# Swapping side chains on a minibinder for a Vibrio DUF3718 protein

Our target was a DUF3718 domain-containing protein from Vibrio.

Target sequence, possibly one domain of the protein: MGKIIISLLFLTNLSHANEMVNEYKKLSSDFIVEYIKGSDNAKEIALKQLDVDPSDSAALLRLSISLDDKQCKNIKNYYLELGSENEIQDISRAIIQRRCHFK

Starting binder: RRRRIVRIRNPRTGSDVYVDLRRRRVLSRDDDIRLVVLEPFEDDDGDDWVFIIAVSRDYDDLLIDVEELD

Co-folded model of the target and the binder:
């Protein structure tokens, strides 16, 4: 009984993880396509990924390169709470700092 | 199998990055380039590309390029 329950929960969790990975890959590809077009939608994709996982360093990098001056006020509090967890996060924070003239 | 090696030059500084697109590996970069990120993606037609971001040492220059693998 416990083995069957554990196996069913594992299979359900694996299916959800696979669906999330596929959606993430699609959004990441869509970001690049939109960014190349110069579309404002690129930053919205990056923001959507950061809503799901605020510690996603790749999504943070996507935001940093697609952000314009008009959005700087909206991200100031998030920027101030960024850590220094890895090199990509550090670089992304520095790009945001420069683009938005923070500190 | 054919290697796809590209040179990406910052037109403002003349700095170079050499990238093996198929292996997604930086072969060499000038000293003023701190980071190179290589991200593969597939466009709407199914063609494969590499998105390239090179960041300067002081984070004041970005070089962004896109190269098709085919």
């Amino acid at each position: 009984m416990g083995k069957i329950i554990i196996s069913l929960l594992f299979l359900t969790n694996l299916s959800h993880a696979n669906e999330m990975v596929n959606e993430y890959k699609k959004l990441s590809s869509d970001f690049i396509v939109e960014y190349i077009k110069g579309s404002d939608n690129a930053k919205e994709i990056a923001l959507k990924q950061l809503d799901v996982d605020p510690s996603d360093s790749a999504a943070l990098l996507r935001l940093s390169i697609s952000l314009d001056d008009k959005q700087c006020k909206n991200i100031k509090n998030y920027y101030l709470e960024l850590g220094s967890e890895n090199e990509i996060q550090d670089i992304s924070r520095a790009i945001i700092q420069r683009r938005c003239h923070f500190k | 199998r054919r290697r796809r090696i590209v040179r990406i030059r910052n037109p403002r500084t003349g700095s170079d990055v050499y990238v093996d697109l198929r292996r997604r590996r930086v072969l060499s970069r000038d000293d003023d380039i701190r980071l190179v990120v290589l991200e593969p993606f597939e466009d709407d037609d199914g063609d494969d590309w590499v998105f390239i971001i090179a960041v300067s040492r002081d984070y004041d220059d970005l070089l962004i390029d896109v190269e098709e693998l085919d």

However plausible they sound, all the structures and binding effects here were computed, and none was measured.

## 1. Positions 39 and 41

We began with two swaps on the binder's fourth strand, E to W at position 39 and F to W at position 41. The starting design, our first template, could not be placed reliably on the target, so the old contacts were unknown. Compared with it, the mutant gave looser predicted binding. It could not be placed reliably either, leaving no contacts to explain why.

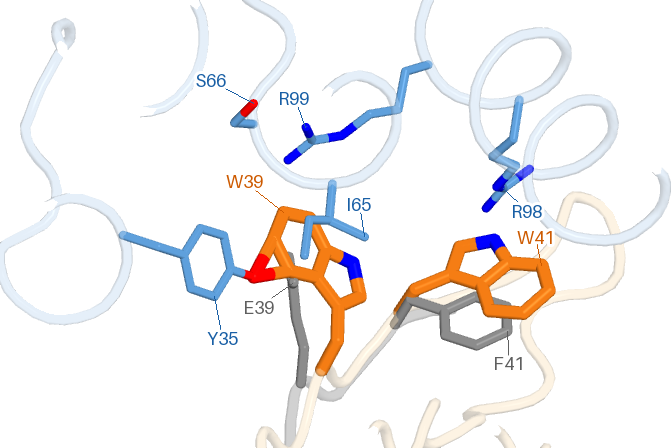
E to W at position 39 and F to W at position 41, with the old binder laid onto the new pose near target Y35, I65 and R98; old side chains are gray, new ones orange and target residues blue. Each close-up shows one of several predicted models, with close polar atoms joined by dashes; the text goes by what most predictions agree on, which may be fewer bonds.

## 2. Positions 42 and 51

Next came E to D at position 42, on the fourth strand, and F to Y at position 51, on the fifth, again with the old contacts unknown. Following these swaps, predicted binding was reduced. The pose remained uncertain, so the structure offered no reason.

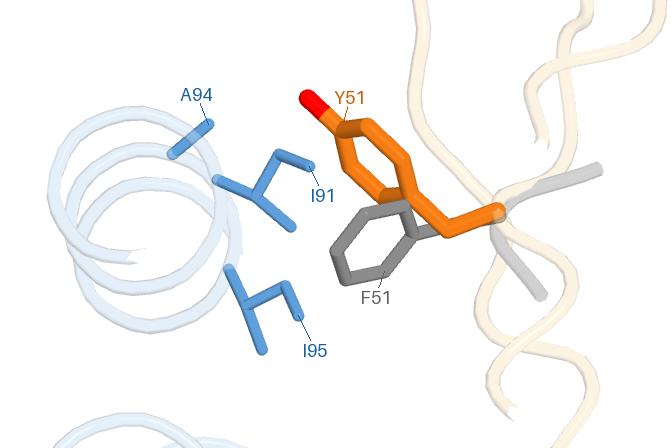
F to Y at position 51 near target I91, A94 and I95, with the old binder laid onto the new pose.

## 3. Positions 42 and 55

Here E to D at position 42 was paired with V to I at position 55, on the fifth strand. Neither old residue had known contacts. With these in place, the binder was predicted to bind better, and it became the template.

Now we had a credible pose. Binder I55 packed against target I91, while binder D42 made no lasting contact. Isoleucine's extra carbon may have helped it reach that hydrophobic side chain, though neither swap was tested alone.

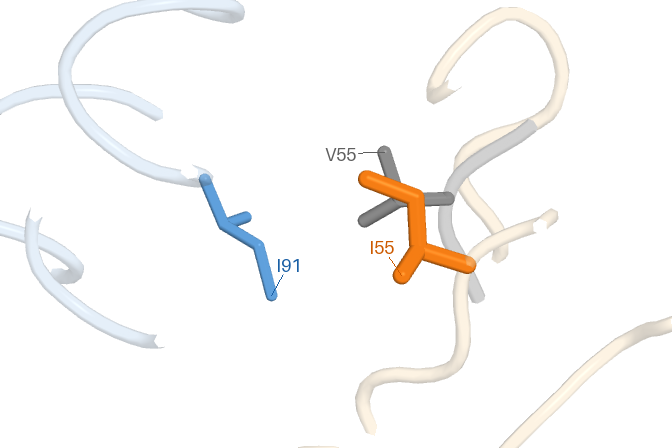
V to I at position 55, beside target I91.

## 4. Positions 34 and 51

This mutant carried R to N at position 34 and F to V at position 51. Binder R34 had formed a salt bridge with target E87, and binder F51 had rested on target I32. By prediction, it may well have bound far less tightly than the template.

The pose became uncertain. Asparagine has no charge to pair with glutamate, and valine covers less surface than phenylalanine, so either loss could have been responsible.

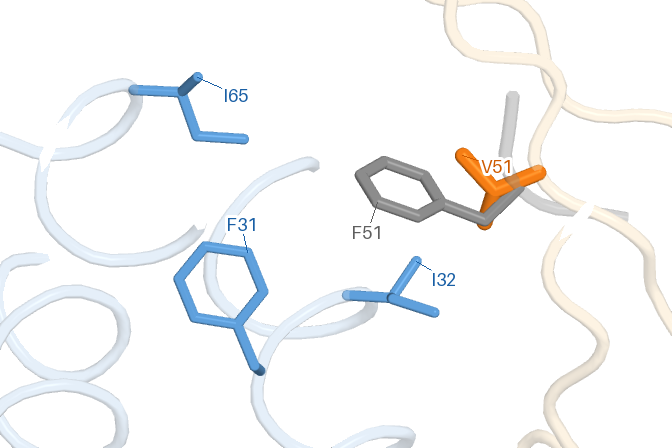
F to V at position 51 near target F31, I32 and I65, with the mutant laid onto the template's pose.

## 5. Positions 39 and 66

Now take E to Q at position 39 and, on the sixth strand, V to L at position 66. Binder E39 had paired with target R62, and binder V66 had packed on target I36. These swaps produced much looser predicted binding than the template's.

No dependable pose remained. Glutamine keeps glutamate's shape but gives up the salt bridge, and leucine is larger than valine and less suited to a strand. Both were possible costs.

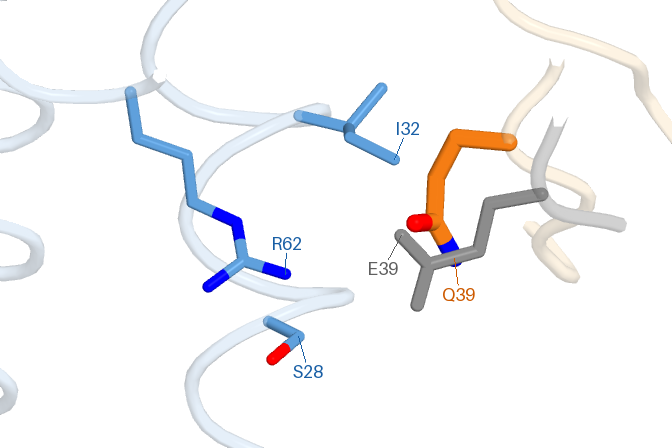
E to Q at position 39, with target S28, I32 and R62.

## 6. Positions 41 and 64

Then came F to W at position 41 and I to Y at position 64. The binder's F41 had lain against target I32, and its I64 against target Y35 and I65. Afterward, computed binding was sharply reduced.

The mutant had no convincing placement. Both swaps added bulk and a polar group to hydrophobic contacts, which may have kept the strands from sitting close to the target's helices.

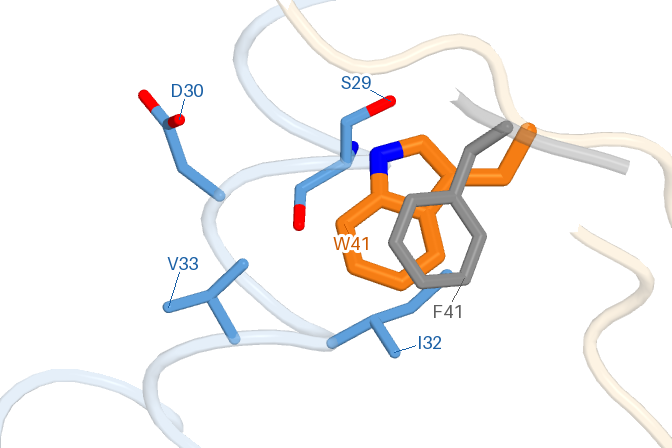
F to W at position 41 near target S29, I32 and V33, with the mutant laid onto the template's pose.

## 7. Positions 51 and 55

On the fifth strand we had F to Y at position 51 and I to L at position 55. The old residues had touched target I32 and I91, respectively. With both in place, the binder was expected to bind about the same, and the template stayed.

The pose, however, was different. Binder Y51 now packed on target I91 and I95, and binder L55 on target F31 and I32. They had roughly traded patches, perhaps because either hydrophobic patch could accept either side chain.

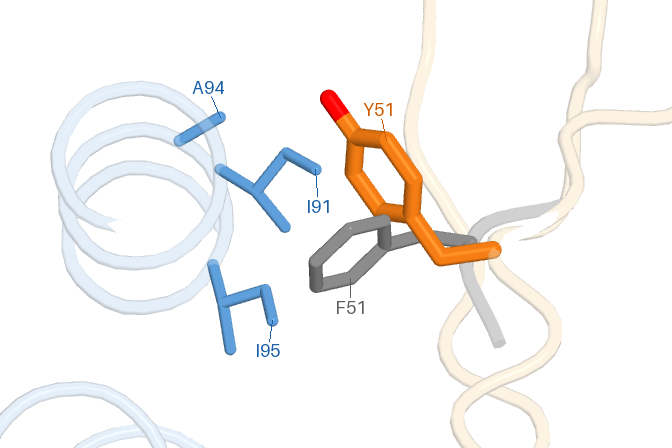
F to Y at position 51 near target I91, A94 and I95, with the old binder laid onto the new pose.

## 8. Positions 39 and 59

This pair was E to K at position 39 and Y to D at position 59, in a loop. Binder E39 had bridged to target R62, and binder Y59 had covered target I91 and A94. The modelled mutant may well have bound far more weakly than the template.

It lost its defined pose. Lysine would face a like charge in target R62, and aspartate would replace an aromatic ring with a charge on a nonpolar patch. Either could account for the drop.

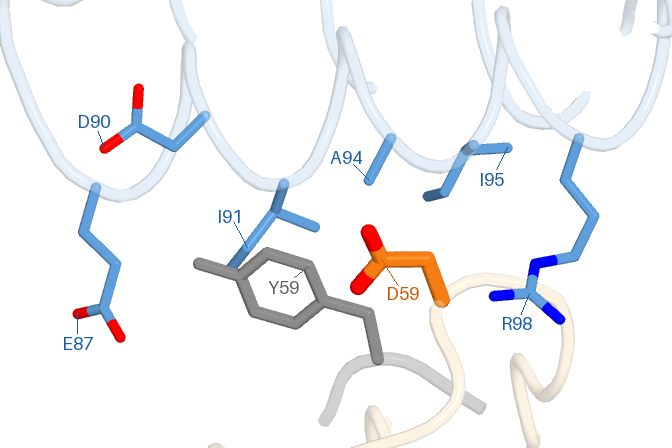
Y to D at position 59 near target D90, I91 and A94, with the mutant laid onto the template's pose.

## 9. Positions 58 and 64

Next were D to E at position 58 and I to L at position 64. The binder's loop residue D58 had held no steady contact, while its I64 had packed on target Y35 and I65. Against the template, the swaps gave looser predicted binding.

The pose was again unreliable. Isoleucine's branching may have suited this strand site better than leucine or tyrosine did, but the loop swap could also have mattered.

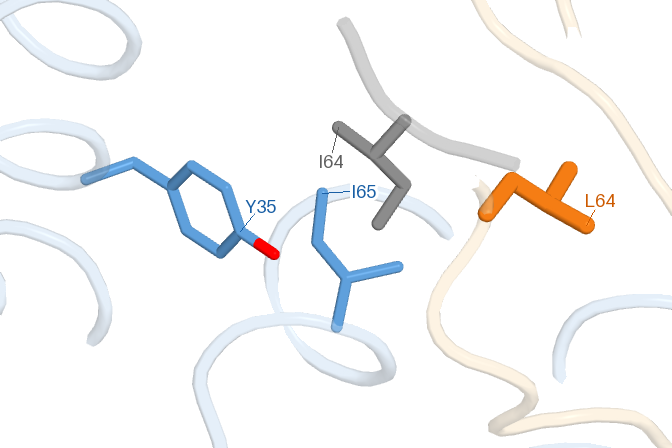
I to L at position 64 near target Y35 and I65, with the mutant laid onto the template's pose.

## 10. Positions 61 and 68

Consider D to L at position 61, in a loop, and E to P at position 68, on the sixth strand. Neither old residue had touched the target consistently. Following these swaps, predicted binding was greatly enhanced, and this mutant became the template.

Binder L61 only grazed target I65 and R99, and binder P68 held no contact, but the pose shifted. The binder's L35 gained packing on target I91, its F41 reached target S29, and its D58 gained a backbone hydrogen bond to target R98. Its V36 and L62 let go of target I91 and I95, respectively. The benefit was probably indirect, perhaps from shedding two negative charges or reshaping the backbone.

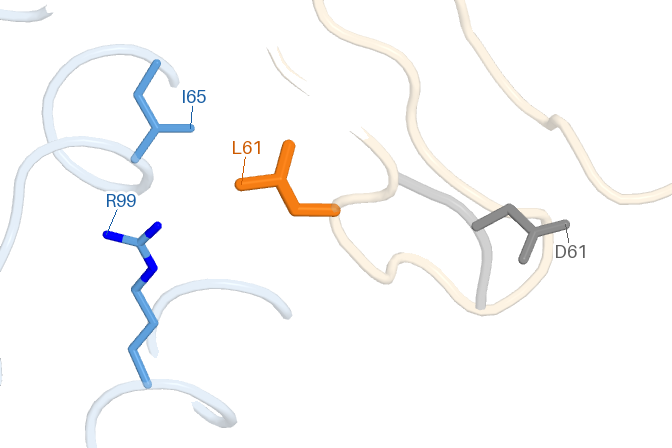
D to L at position 61 near target I65 and R99, with the old binder laid onto the new pose.

## 11. Positions 35 and 53

Here we had L to F at position 35 and I to E at position 53, on neighboring strands. Binder L35 had packed on target I91, and binder I53 had brushed target L61 and I65. With these in place, the binder was predicted to bind far worse.

No firm pose emerged. Glutamate beside two hydrophobic residues would be costly to shield from water, and the larger ring may have disturbed the fit.

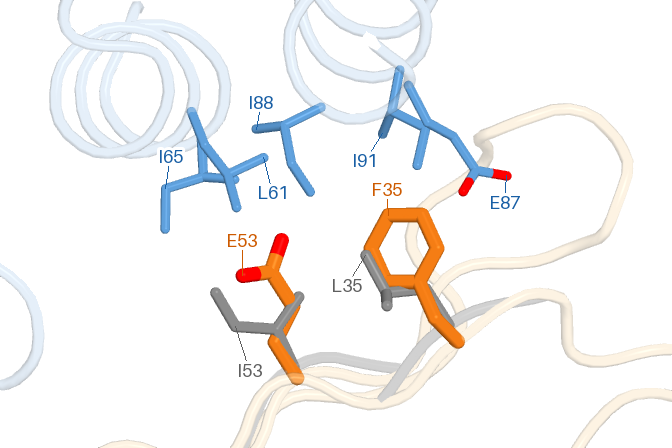
L to F at position 35 and I to E at position 53 near target L61, I65 and I91, with the mutant laid onto the template's pose.

## 12. Positions 35 and 49

L to F at position 35 then appeared with W to R at position 49. Binder L35 had sat on target I91, while binder W49, on the fifth strand, had no regular partner on the target. This mutant may well have bound far less tightly than the template, the prediction said.

Its placement was uncertain. The shared phenylalanine came under suspicion, although losing tryptophan might have unsettled the binder's own fold.

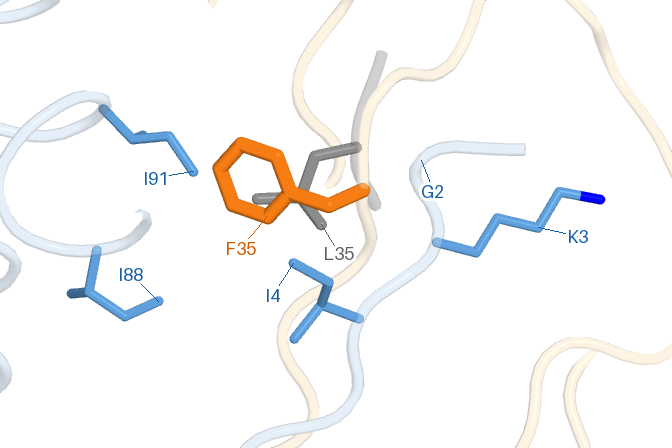
L to F at position 35, with target residues including I88 and I91.

## 13. Positions 42 and 44

Now came D to V at position 42 and D to E at position 44, in the following loop. Binder D42 had lightly touched target S29 and V33, and binder D44 had formed a salt bridge with target K37. The swaps produced tighter predicted binding, and the mutant became the template.

Binder V42 kept the same light contacts. Binder E44 kept the bridge and added packing on target V33, despite approaching the like charge of target E34. Glutamate's extra reach may have helped, as may valine's preference for strands.

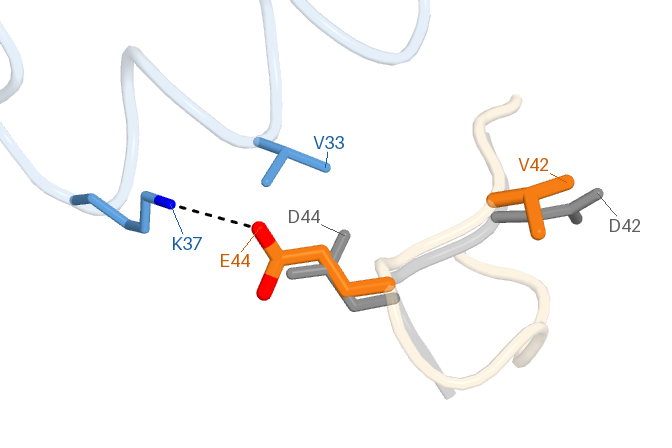
D to V at position 42 and D to E at position 44, with target V33 and K37.

## 14. Positions 61 and 68

This mutant carried L to D at position 61 and P to E at position 68. Binder L61 had skimmed target I65 and R99, and binder P68 had made no steady contact. After these swaps, computed binding was greatly reduced.

The defined pose disappeared. This reversal of mutant 10 supported the pair's importance, without telling us which member mattered or why.

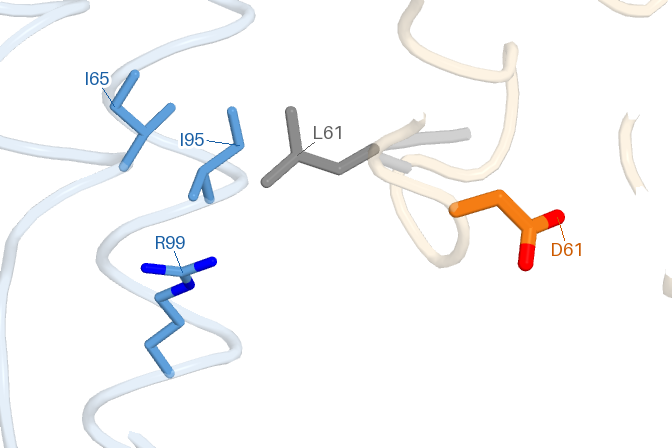
L to D at position 61, with target I65, I95 and R99.

## 15. Positions 59 and 66

Next we had Y to G at position 59 and V to S at position 66. Binder Y59 had packed on target D90, I91 and A94, with a backbone hydrogen bond to target R98. Binder V66 had rested on target I36. So changed, the binder was expected to bind much worse.

It could not be placed with confidence. Both swaps stripped away packing surface, and glycine may also have loosened the loop.

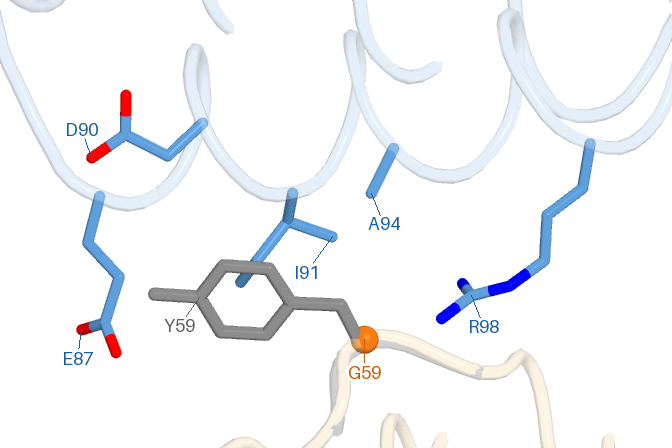
Y to G at position 59 near target D90, I91, A94 and R98, with the mutant laid onto the template's pose.

## 16. Positions 37 and 53

Here V to F at position 37 accompanied I to E at position 53. Binder V37 had just reached target L61, and binder I53 had just reached target L61 and I65. In the prediction, this mutant may well have bound far more loosely than the template.

The pose was unresolved. Even light contacts may leave little room for a ring, or little tolerance for a charge.

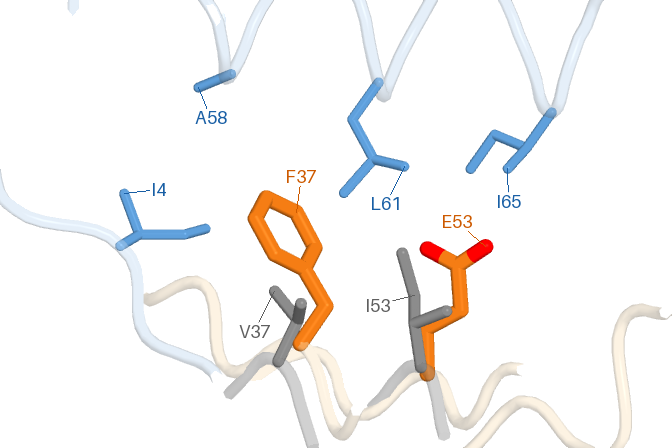
V to F at position 37 and I to E at position 53, with target A58, L61 and I65.

## 17. Positions 35 and 53

L to F at position 35 and I to E at position 53 returned, now on the newer template. The old residues had packed on target I91 and grazed target L61 and I65, respectively. Together the swaps gave far looser predicted binding.

Again no reliable pose formed. The gains of mutant 13 apparently could not offset extra bulk and charge on this hydrophobic face.

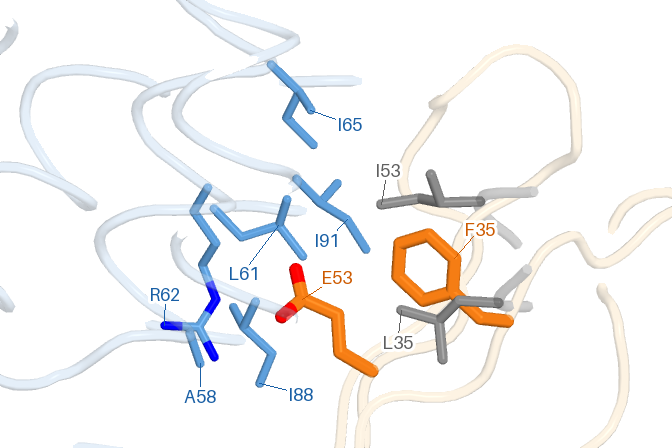
L to F at position 35 and I to E at position 53, with target L61, I65, I88 and I91.

## 18. Positions 10 and 28

Elsewhere on the binder came N to D at position 10, on the first strand, and S to R at position 28, in a loop. Neither old residue had steadily touched the target. Following the swaps, predicted binding fell steeply.

The new residues made no steady contact either. However, binder R34 lost its salt bridge and packing with target E87 and lay on target I91 instead. The binder's Y59 left target D90, and its I55 gained target I95. The lost bridge may have mattered, but the contacts did not explain how these swaps caused it.

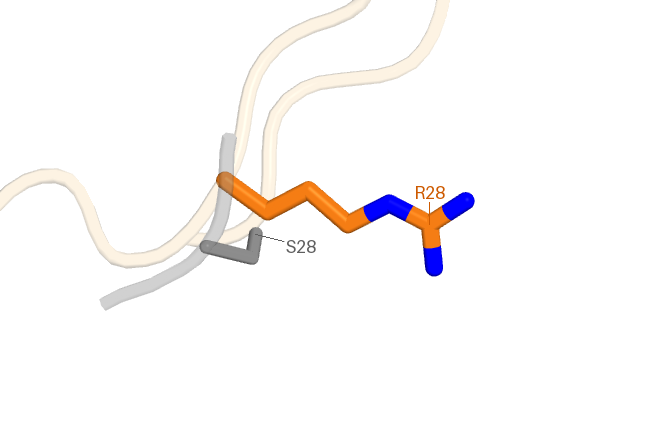
S to R at position 28, with no target residue close enough to draw.

## 19. Positions 35 and 37

This pair was L to F at position 35 and V to F at position 37. Binder L35 had packed on target I91, and binder V37 had brushed target L61. With both rings in place, the binder was predicted to bind far worse.

Yet binder F35 packed on target I88 and I91, and binder F37 on target L61, so the added contacts did not explain the loss. Every mutant with phenylalanine at either position fared badly, which suggested an awkward fit, though neither swap was ever isolated.

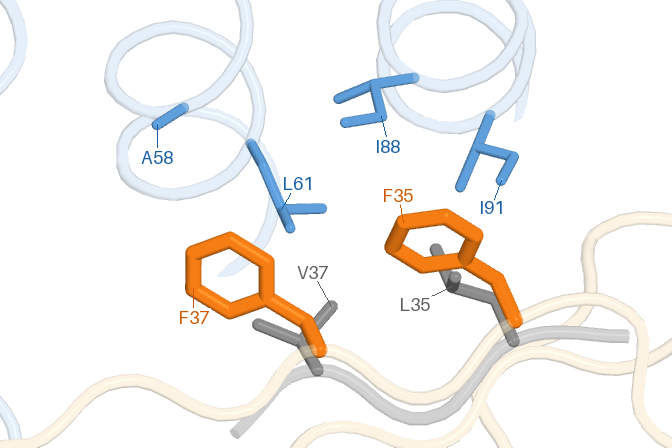
L to F at position 35 and V to F at position 37, with target A58, L61, I88 and I91.

## What the predictions favored

The best design overall was mutant 13, with a confidently modelled interface and far better predicted binding than the start. It carried V42, E44, I55, L61 and P68.

Final binder: RRRRIVRIRNPRTGSDVYVDLRRRRVLSRDDDIRLVVLEPFVDEDGDDWVFIIAISRDYDLLLIDVEPLD

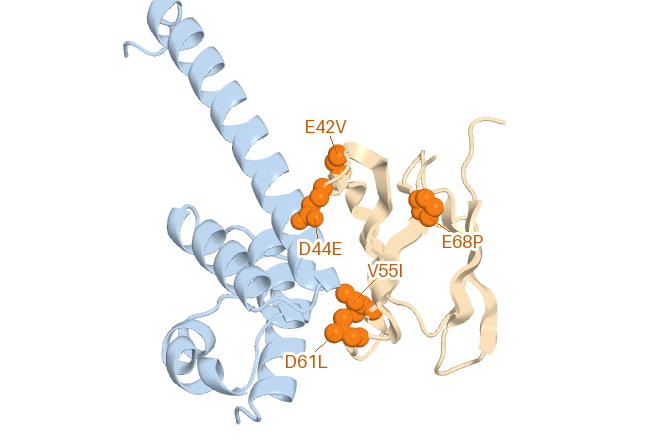
The whole final complex, with the target pale blue, the binder pale orange and side chains that differ from the start as orange spheres.

The predictions favored a hydrophobic sheet laid across the target's helices. The binder's F41 and F51 put aromatic rings on target I32, while its I64 and V66 put branched side chains on target Y35 and I65, and on I36, respectively. Binder L35, I55 and Y59 gathered around target I91.

Around that core, they favored complementary charges: binder R34 with target E87, binder E39 with target R62, binder E44 with target K37, and binder D60 with target R98. That arginine also made backbone hydrogen bonds with binder D58 and Y59. The binder's L61 and P68 were worth keeping together, despite scarcely touching the target.

Since swaps always came in pairs, the warnings about individual binder positions were inferences. The predictions argued against losing the charges at 34 and 39, shrinking 51, 59 or 66, putting an acid at 53, and adding bulkier rings at 35, 37, 41 or 64.